Q: How does the starting design sit on its target?

A: The target is an MSMEG_0570 family protein from bacteria, possibly one domain of it, and the binder is a 79-residue minibinder. All structures and binding effects described here are computed predictions; nobody has measured any of them.

Target sequence: MPEMTFRVRWPDGVEQRCYSPSLVVHEHFSIDDCYTVADFVERTGRAMAEASDRVRARFGFACTSAAATAEAVSRAAARYPGDAAVRVVAMHPPLEAS

Starting binder sequence: SEYDLPFMMHFIYNHMYREFEQMGDRFTEEVLERMVQEMQNATMENFGEEMSEEERREFEQFFRRLLREFRERIRERNQ

Predicted starting complex, target first:
Amino acid sequence: MPEMTFRVRWPDGVEQRCYSPSLVVHEHFSIDDCYTVADFVERTGRAMAEASDRVRARFGFACTSAAATAEAVSRAAARYPGDAAVRVVAMHPPLEAS
Amino acid sequence: SEYDLPFMMHFIYNHMYREFEQMGDRFTEEVLERMVQEMQNATMENFGEEMSEEERREFEQFFRRLLREFRERIRERNQ
Repeated sequence: MPEMTFRVRWPDGVEQRCYSPSLVVHEHFSIDDCYTVADFVERTGRAMAEASDRVRARFGFACTSAAATAEAVSRAAARYPGDAAVRVVAMHPPLEAS
Repeated sequence: SEYDLPFMMHFIYNHMYREFEQMGDRFTEEVLERMVQEMQNATMENFGEEMSEEERREFEQFFRRLLREFRERIRERNQ
């Protein structure tokens, strides 16, 4: 299906489950990779904008879900230094090998 | 990839429910009606030629049920 979730672990060990209306998240993140908090926020912003564009083009959705994910990530990130580490710990469904 | 009406209806319903939860009071009847119209237009443009006449009627009934259900949810929230 076109939607997915991804889970991240913030620098203090707190985990956050994030929703995407598109599988495009696999083009921006990989499981077990680490990113700085600043980079993660910027990548999530790009991924959610692309997800929104894809879903609107195919299904006509208003894209507040993608925007809400980007905002939730940005809000959570404010608790941490920009150079601290964030890890992507799960992506469902996983990327199939190509 | 492959057109699949049941999956499309399930995906649309779940999206609508997420929008209802996330927008709170901003999810008005006007917003609901605009969303459904935009979805009907887009899905007919992108998938309409792949639908049989029976599937098209089923999909139209789905959108009518979607409108009815979420109108009820909006009104219940406002009570």

Two binder helices make the modelled contacts. On helix 1, Phe7 packs against target Met1, Met8 against Phe59, Phe11 against Pro2, Glu3, Phe59 and Phe61, and His15 against Phe61. Arg18 forms a salt bridge with target Glu3 and lies on Tyr19, while Glu19 hydrogen-bonds to Thr64 and Ser65. On helix 2, Met39 meets Phe61; Ala42, Thr43 and Phe47 meet Phe59; and Asn46 hydrogen-bonds to the backbone of Ala57 and Arg58. This design is the first baseline.

Q: The first candidate carries T43S/F47S on helix 2. In the baseline, Thr43 and Phe47 both pack on target Phe59. What happens when both become serine?

A: The candidate comes out behind in the prediction, so the baseline stays. The model no longer places the binder with confidence, so there are no new contacts to read. A likely reason is that small, polar serine offers Phe59 much less apolar surface than phenylalanine does, though the two mutations are not separated.

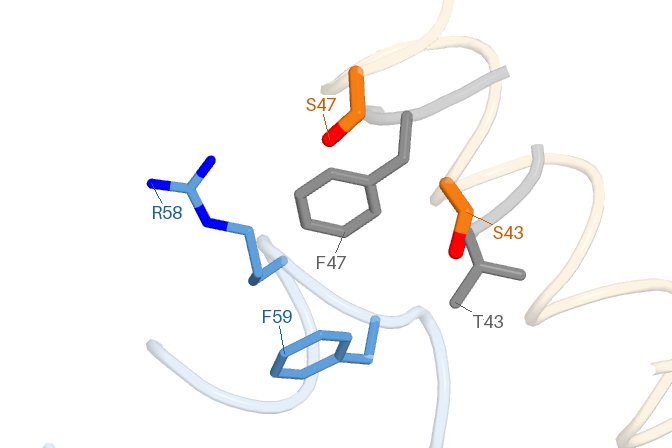
Close-up of F47S and T43S near target Arg58 and Phe59, with the old side chains gray, the new ones orange and the target's residues blue. These views use one predicted model apiece and draw its polar contacts as dashes; the text counts only contacts that most of the models share.

Q: The next candidate is A42L/N46Y. Ala42 packs on target Phe59, and Asn46 hydrogen-bonds to the backbone of Ala57 and Arg58. How do a larger apolar residue and an aromatic one fare here?

A: This pair is inferior by the computed score, and the baseline is kept. The predicted placement becomes uncertain. Both new side chains are bulkier, so crowding is a plausible cause, and tyrosine also lacks asparagine's amide group.

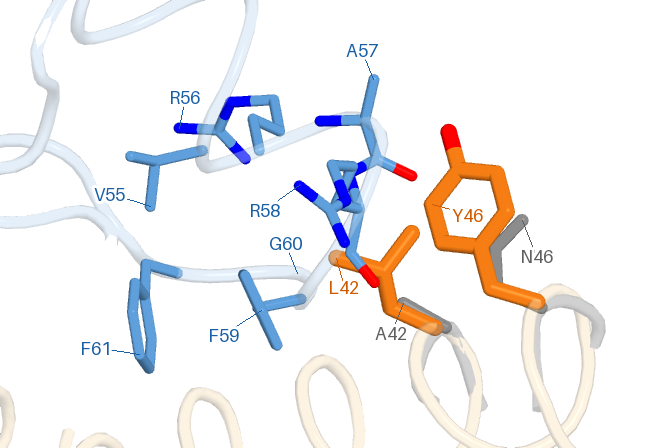
A42L and N46Y, laid onto the earlier design's pose, with target Val55 to Phe61 drawn.

Q: Now take N14K/M35Q/A42W/N46Y. Asn14 only just reaches target Glu3, Met35 has no lasting contact, and Ala42 and Asn46 hold the positions just described. What does the set of four do?

A: The predicted effect is negative, and the baseline does not change. Again the model gives no dependable interface. Tryptophan is far larger than alanine, so crowding near Phe59 may contribute, but four mutations arrive together and none can be blamed alone.

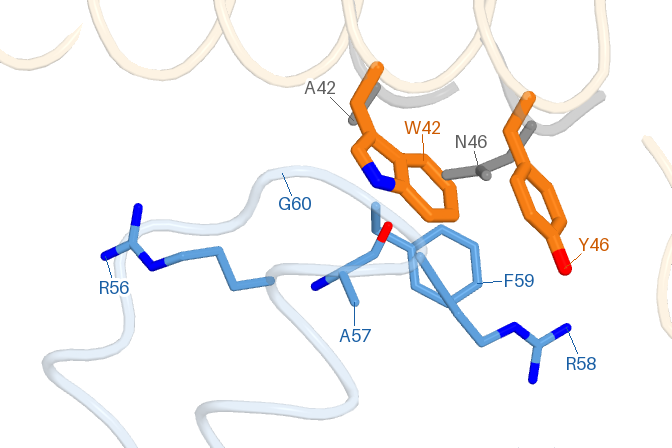
A42W and N46Y, laid onto the earlier design's pose, beside target Arg56 to Gly60.

Q: The candidate F7E/H15I changes two helix 1 residues. Phe7 packs on target Met1, and His15 packs on Phe61. What follows from a charge at 7 and an apolar branched chain at 15?

A: It comes out ahead in the prediction and becomes the new baseline. Ile15 packs on both Pro21 and Phe61, while Glu7 has no steady contact. Elsewhere, Phe11 gains Met1 but loses Phe61, Asn14 gains a hydrogen bond to Glu3 and packs on it, and Phe47 loses Phe59. Isoleucine's apolar surface probably suits Pro21 and Phe61, but the pair is scored only as a whole.

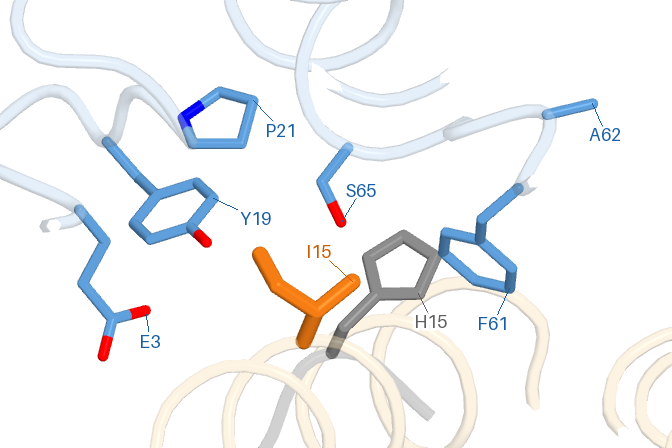
H15I with target Glu3, Tyr19, Pro21, Phe61, Ala62 and Ser65.

Q: Next comes I15D/E19D. Ile15 packs on Pro21 and Phe61; Glu19 packs on Phe61, Cys63 and Thr64 and hydrogen-bonds to Thr64 and Ser65, side chains and backbone alike. Can aspartate serve at both positions?

A: The candidate is predicted to be strongly deleterious, and the baseline stands. The pose shifts. Asp15 hydrogen-bonds to Thr64 and Ser65, Asp19 keeps some of its polar contacts, and Glu7 forms a salt bridge with Arg58, yet Phe11 loses Met1 and Pro2. New polar contacts do not rescue the score, perhaps because a charge replaces the apolar side chain that packed on Pro21 and Phe61.

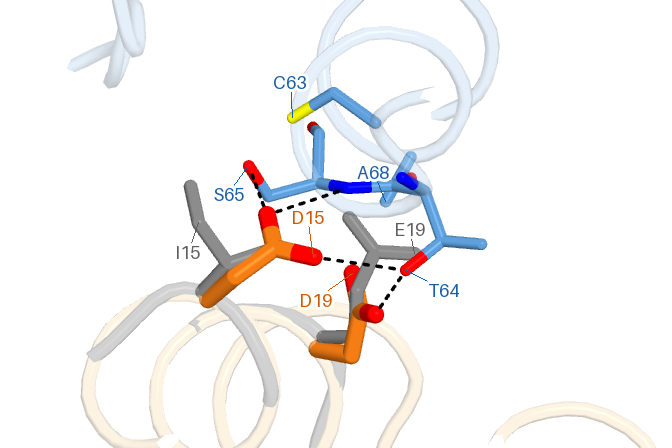
E19D and I15D near target Cys63, Thr64, Ser65 and Ala68, with the old binder laid onto the new pose.

Q: The candidate R18T/E19Q alters neighbours on helix 1. Arg18 now packs on target Tyr19, and Glu19 has the Phe61, Cys63, Thr64 and Ser65 contacts listed above. What is the effect?

A: By the computed score it is far inferior, so the baseline remains. The binding position is no longer predicted with confidence. Threonine is much shorter than arginine, and glutamine lacks glutamate's charge; either loss could matter, and the trial cannot tell them apart.

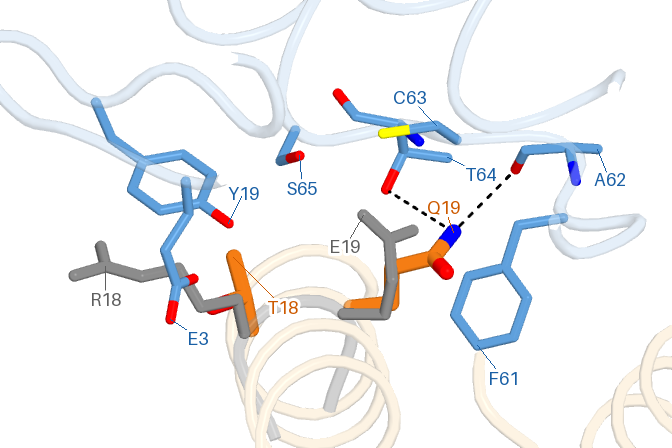
E19Q and R18T with target Glu3, Tyr19, Phe61, Ala62, Cys63, Thr64 and Ser65.

Q: Four mutations come together in E7Q/I12A/Q22L/M35Q. Glu7 has no steady contact, Ile12 packs on target Phe59, Gln22 on Ala68, and Met35 on Phe61. What is their joint effect?

A: The predicted effect is positive, and all four carry forward into the baseline. Gln7 packs on Met1, Leu22 reaches Ser65 as well as Ala68, and Gln35 keeps Phe61 while hydrogen-bonding to the backbone of Ala62. Ala12 touches nothing steadily. Met16 gains Phe61, though Asn14, Ile15 and Glu19 each lose a contact. Leucine's apolar surface and glutamine's polar amide fit their new contacts, but the gain belongs to the set.

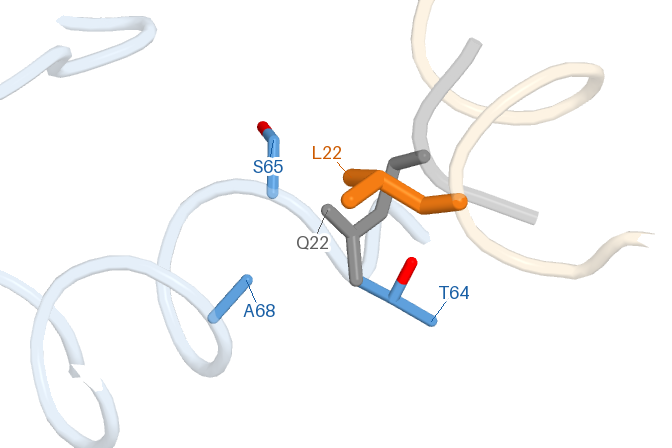
Q22L beside target Thr64, Ser65 and Ala68.

Q: Consider F11L/E19Y. Phe11 packs on target Met1, Pro2, Glu3 and Phe59; Glu19 packs on Phe61, Cys63 and Thr64 and hydrogen-bonds to Thr64, including its backbone. Can leucine and tyrosine replace them?

A: The candidate falls far behind in the prediction, and the baseline is retained. No trustworthy placement emerges. Leucine is apolar but not aromatic, and tyrosine lacks glutamate's negative charge, so either position may have lost something it needs.

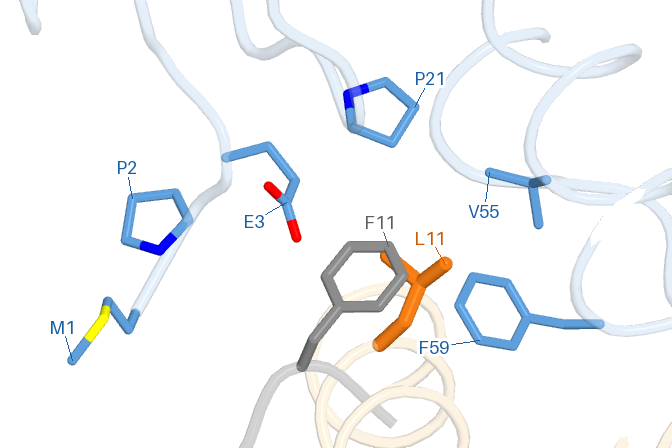
F11L with target Met1, Pro2, Glu3, Pro21, Val55 and Phe59.

Q: The candidate R18Q/A42L touches both helices. Arg18 packs on target Tyr19 and Ala42 on Phe59. What happens?

A: It is predicted to be markedly deleterious and is not carried forward. The modelled interface is too uncertain to interpret. Glutamine is uncharged and shorter than arginine, while leucine is larger than alanine; both changes are suspects.

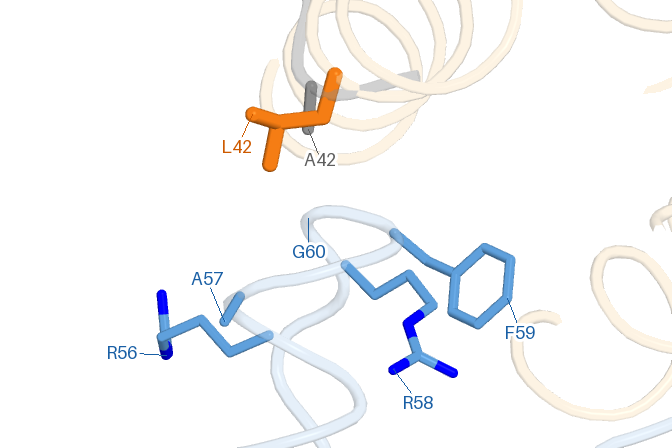
A42L near target Arg56, Ala57, Arg58, Phe59 and Gly60.

Q: The same two positions change in R18D/A42T, with the same starting contacts on Tyr19 and Phe59. Does this combination fare differently?

A: No: the predicted effect is strongly negative, and the baseline holds. The model again fails to settle on a placement. Aspartate reverses arginine's charge, which may be unfavourable with target Glu3 nearby, but A42T could also contribute.

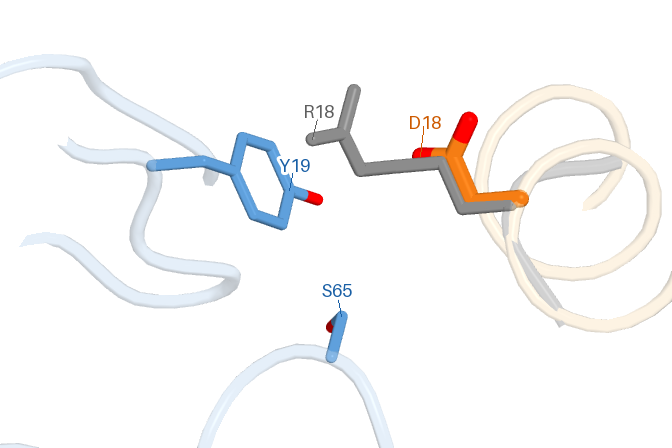
R18D, laid onto the earlier design's pose, with target Tyr19 and Ser65.

Q: In A12I/T43I, Ala12 has no steady target contact and Thr43 packs on Phe59. What do two isoleucines do?

A: This candidate is superior by the computed score and becomes the baseline. Ile12, a return to the starting residue, still has no steady contact, and Ile43 only grazes Phe59. Phe47 does pack on Phe59 again. These contacts only partly explain the gain, and they do not show which mutation matters more.

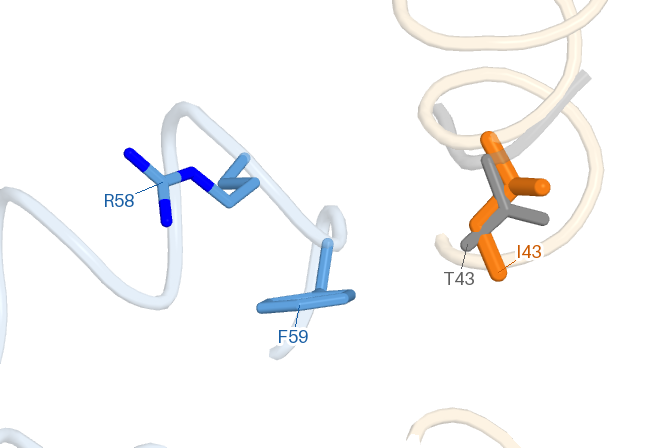
T43I beside target Arg58 and Phe59.

Q: The helix 2 candidate is Q35M/E38I. Gln35 packs on target Phe61 and hydrogen-bonds to the backbone of Ala62; Glu38 makes only marginal contact with Phe59 and Gly60. How does the more apolar pair score?

A: Far behind in the prediction, so the baseline is unchanged. Met35 keeps Phe61 but loses the hydrogen bond, and Ile38 packs on Gly60. Ile12, Glu19 and Leu22 gain contacts, whereas Met16 and Phe47 lose theirs with Phe61 and Phe59. The missing polar contact at 35 is a reasonable suspect, since methionine cannot replace it.

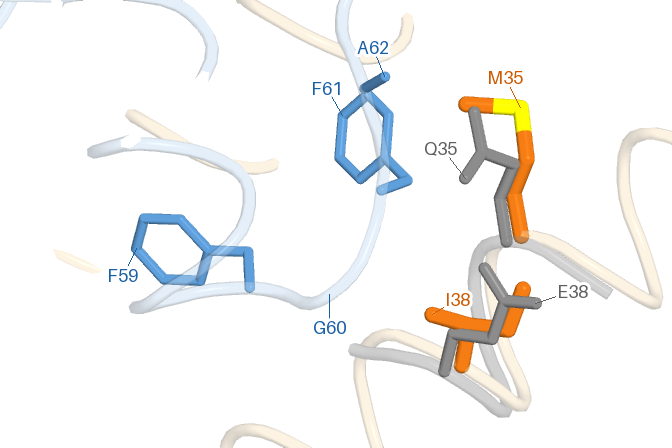
Q35M and E38I with target Phe59, Gly60, Phe61 and Ala62.

Q: Next is M16I/L22V. Met16 packs on target Phe61, and Leu22 on Ser65 and Ala68. Do these other apolar side chains serve as well?

A: The pair is predicted to be highly deleterious, and the baseline stays. Ile16 still packs on Phe61, but Val22 keeps only Ala68. Valine is smaller than leucine, which may explain the lost contact with Ser65; the size of the drop goes beyond what the contacts explain.

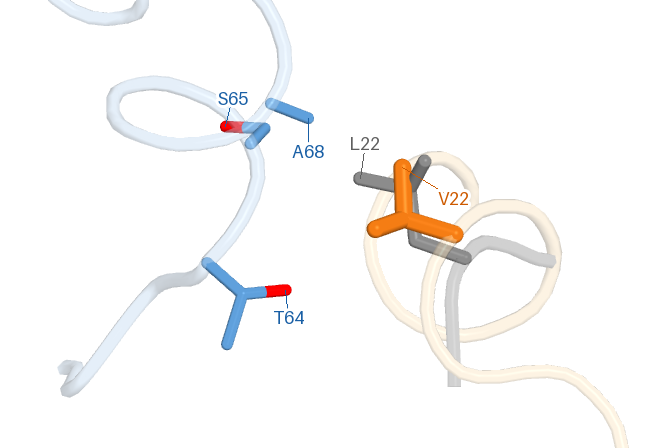
L22V near target Thr64, Ser65 and Ala68.

Q: The candidate Q7P/R18L/L22I/M39W changes four contact residues. Gln7 packs on target Met1, Arg18 on Tyr19, Leu22 on Ser65 and Ala68, and Met39 on Phe61. What is the outcome?

A: It is far inferior by the computed score, and none of the four is kept. The prediction yields no reliable pose. Proline tends to disrupt helices, which makes Q7P one plausible problem, but the other three cannot be cleared.

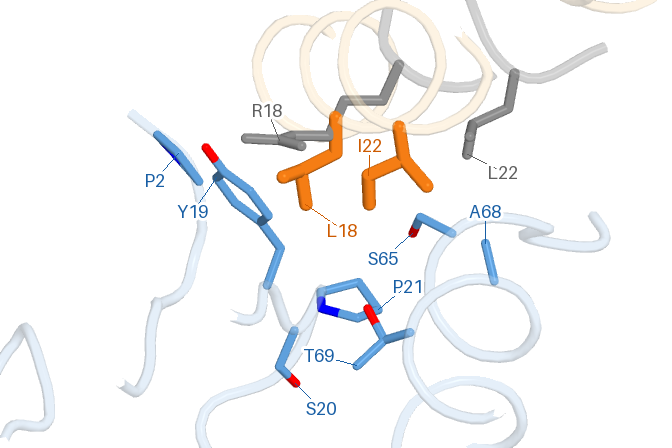
R18L and L22I with target Pro2, Tyr19, Ser20, Pro21, Ser65, Ala68 and Thr69.

Q: What of M16L/R18E/L22N/Q35E? Met16 packs on target Phe61, Arg18 on Tyr19, Leu22 on Ser65 and Ala68, and Gln35 on Phe61 with its hydrogen bond to the backbone of Ala62.

A: The predicted effect is heavily negative, leaving the baseline in place. Confidence in the interface is lost. The set swaps a positive charge for a negative one at 18, adds another negative charge at 35 and puts a polar residue at 22, so the change in charge and polarity is a likely but unseparated cause.

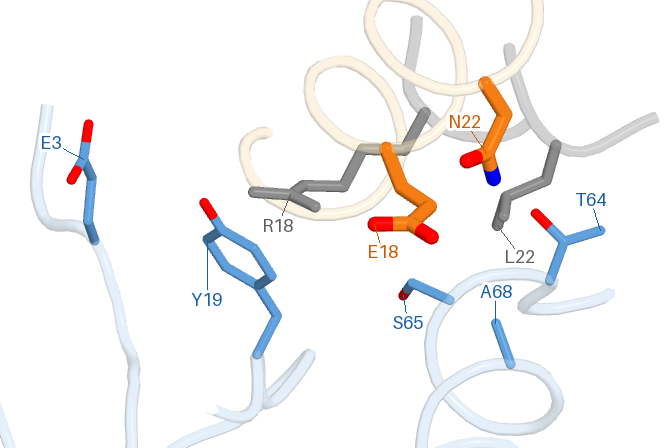
L22N and R18E near target Glu3, Tyr19, Thr64, Ser65 and Ala68.

Q: M8D/F70M pairs a contact residue with a distant one. Met8 packs on target Phe59; Phe70, on helix 3, has no steady target contact. What does the change bring?

A: The candidate comes out behind in the prediction, though not by a large margin, and the baseline is kept. Asp8 forms a salt bridge with Arg58 and still packs on Phe59. Phe11 gains Pro21 and Val55, and Gln7 hydrogen-bonds to the backbone of Met1, but Gln35 loses its bond to Ala62 and Phe47 loses Phe59. Losing methionine's apolar surface may offset the new charge pairing.

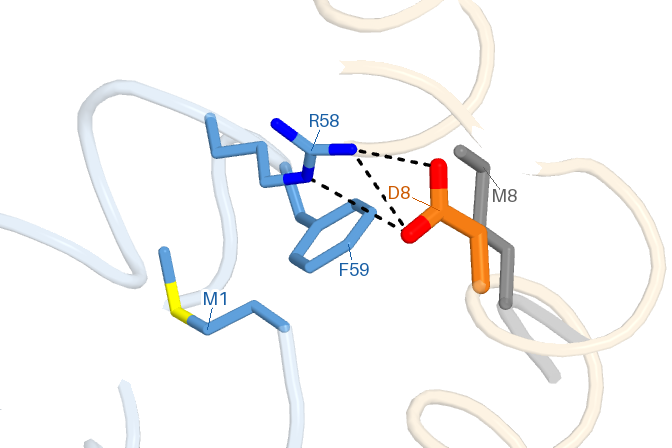
M8D with target Met1, Arg58 and Phe59.

Q: M8D returns in M8D/L32A. Met8 still packs on Phe59, and Leu32 has no steady target contact. How does this pairing do?

A: It is predicted to be deleterious, again plainly rather than severely, so the baseline survives. Asp8 makes the same salt bridge with Arg58 and packs on Phe59. Phe11 gains Pro21, and Ile12 and Ile43 gain Phe59, while Phe47 loses it. The repeated result fits a cost for replacing apolar methionine with a charge, but M8D is never tested alone.

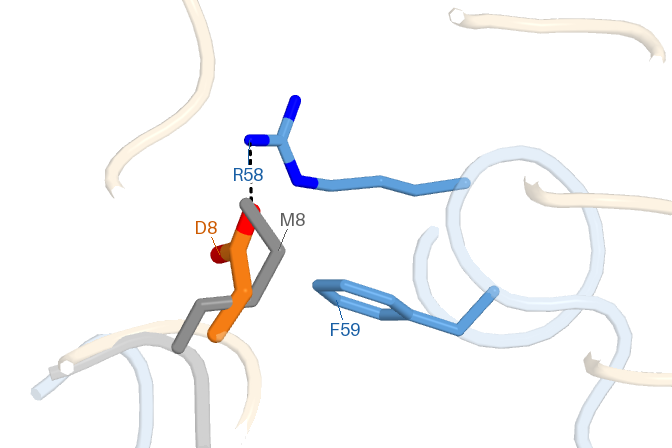
M8D beside target Arg58 and Phe59.

Q: Four contact residues change in F11I/E19V/Q35L/M39T. Phe11 packs on target Met1, Pro2, Glu3 and Phe59; Glu19 contacts Phe61, Cys63 and Thr64; Gln35 contacts Phe61 and Ala62; Met39 packs on Phe61. What results?

A: A large predicted loss, and the baseline is untouched. The model finds no convincing placement. The set removes an aromatic ring at 11 and polar groups at 19 and 35, any of which could hurt.

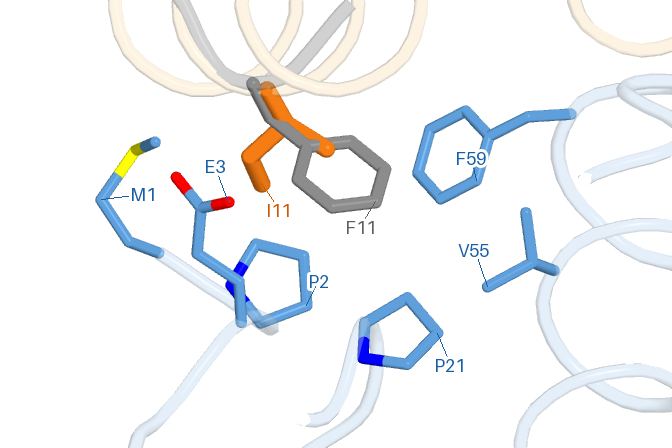
F11I, laid onto the earlier design's pose, with target Met1, Pro2, Glu3, Pro21, Val55 and Phe59.

Q: In Q35M/Q40E, Gln35 packs on Phe61 and hydrogen-bonds to the backbone of Ala62, while Gln40 has no steady target contact. What happens?

A: The candidate is far inferior by the computed score, so the baseline remains. Met35 keeps Phe61 but not the hydrogen bond, and Glu40 still touches nothing steadily. Ile15 gains Cys63, Glu19 gains a bond to the backbone of Ser65 and Ile43 gains Phe59, while Phe47 loses it. Losing the polar contact at 35 is again a plausible cause, with Q40E not excluded.

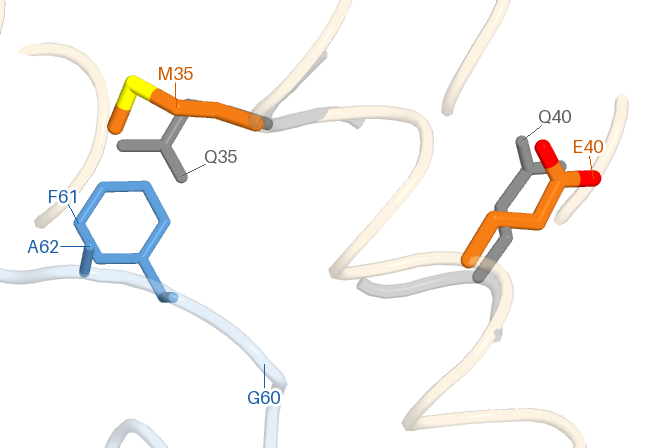
Q35M and Q40E near target Gly60, Phe61 and Ala62.

Q: Which design is best overall?

A: It is the A12I/T43I candidate, predicted to be far better than the starting design. It differs from the start by F7Q, H15I, Q22L, M35Q and T43I.

Final binder sequence: SEYDLPQMMHFIYNIMYREFELMGDRFTEEVLERQVQEMQNAIMENFGEEMSEEERREFEQFFRRLLREFRERIRERNQ

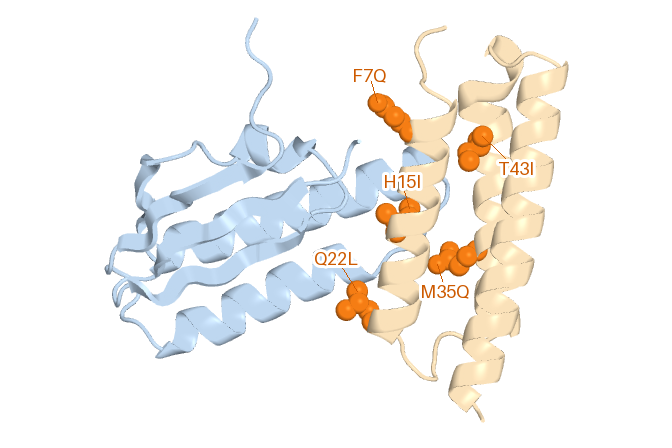
The whole final complex, target pale blue and binder pale orange, with the side chains that differ from the start as orange spheres.

Q: What does this target want from a binder?

A: The predictions favor an apolar surface over target Phe59 and Phe61, edged by selected polar contacts. Phe11 is best left aromatic, Ile15 apolar, and Met8, Met16 and Met39 as methionine. Leu22 suits Ser65 and Ala68; valine, isoleucine and asparagine all appear in losing sets. Arg18 beside Tyr19 and Glu19 beside Thr64 look hard to replace, since every set that changes either does far worse. Gln35 combines packing on Phe61 with a hydrogen bond to the backbone of Ala62, and methionine there loses the bond in both trials.

Near Phe59, small Ala42 is favored over leucine, tryptophan or threonine, and Asn46 over tyrosine. Ile43 and Phe47 belong to the best design, while serine at both positions does worse. Position 7 tolerates change, though proline sits in a losing set. Avoid bulk at 42, charge at 8 or 15, and the loss of polar groups at 19 and 35. Because mutations always come in groups, these are leanings for each position, not proven single effects.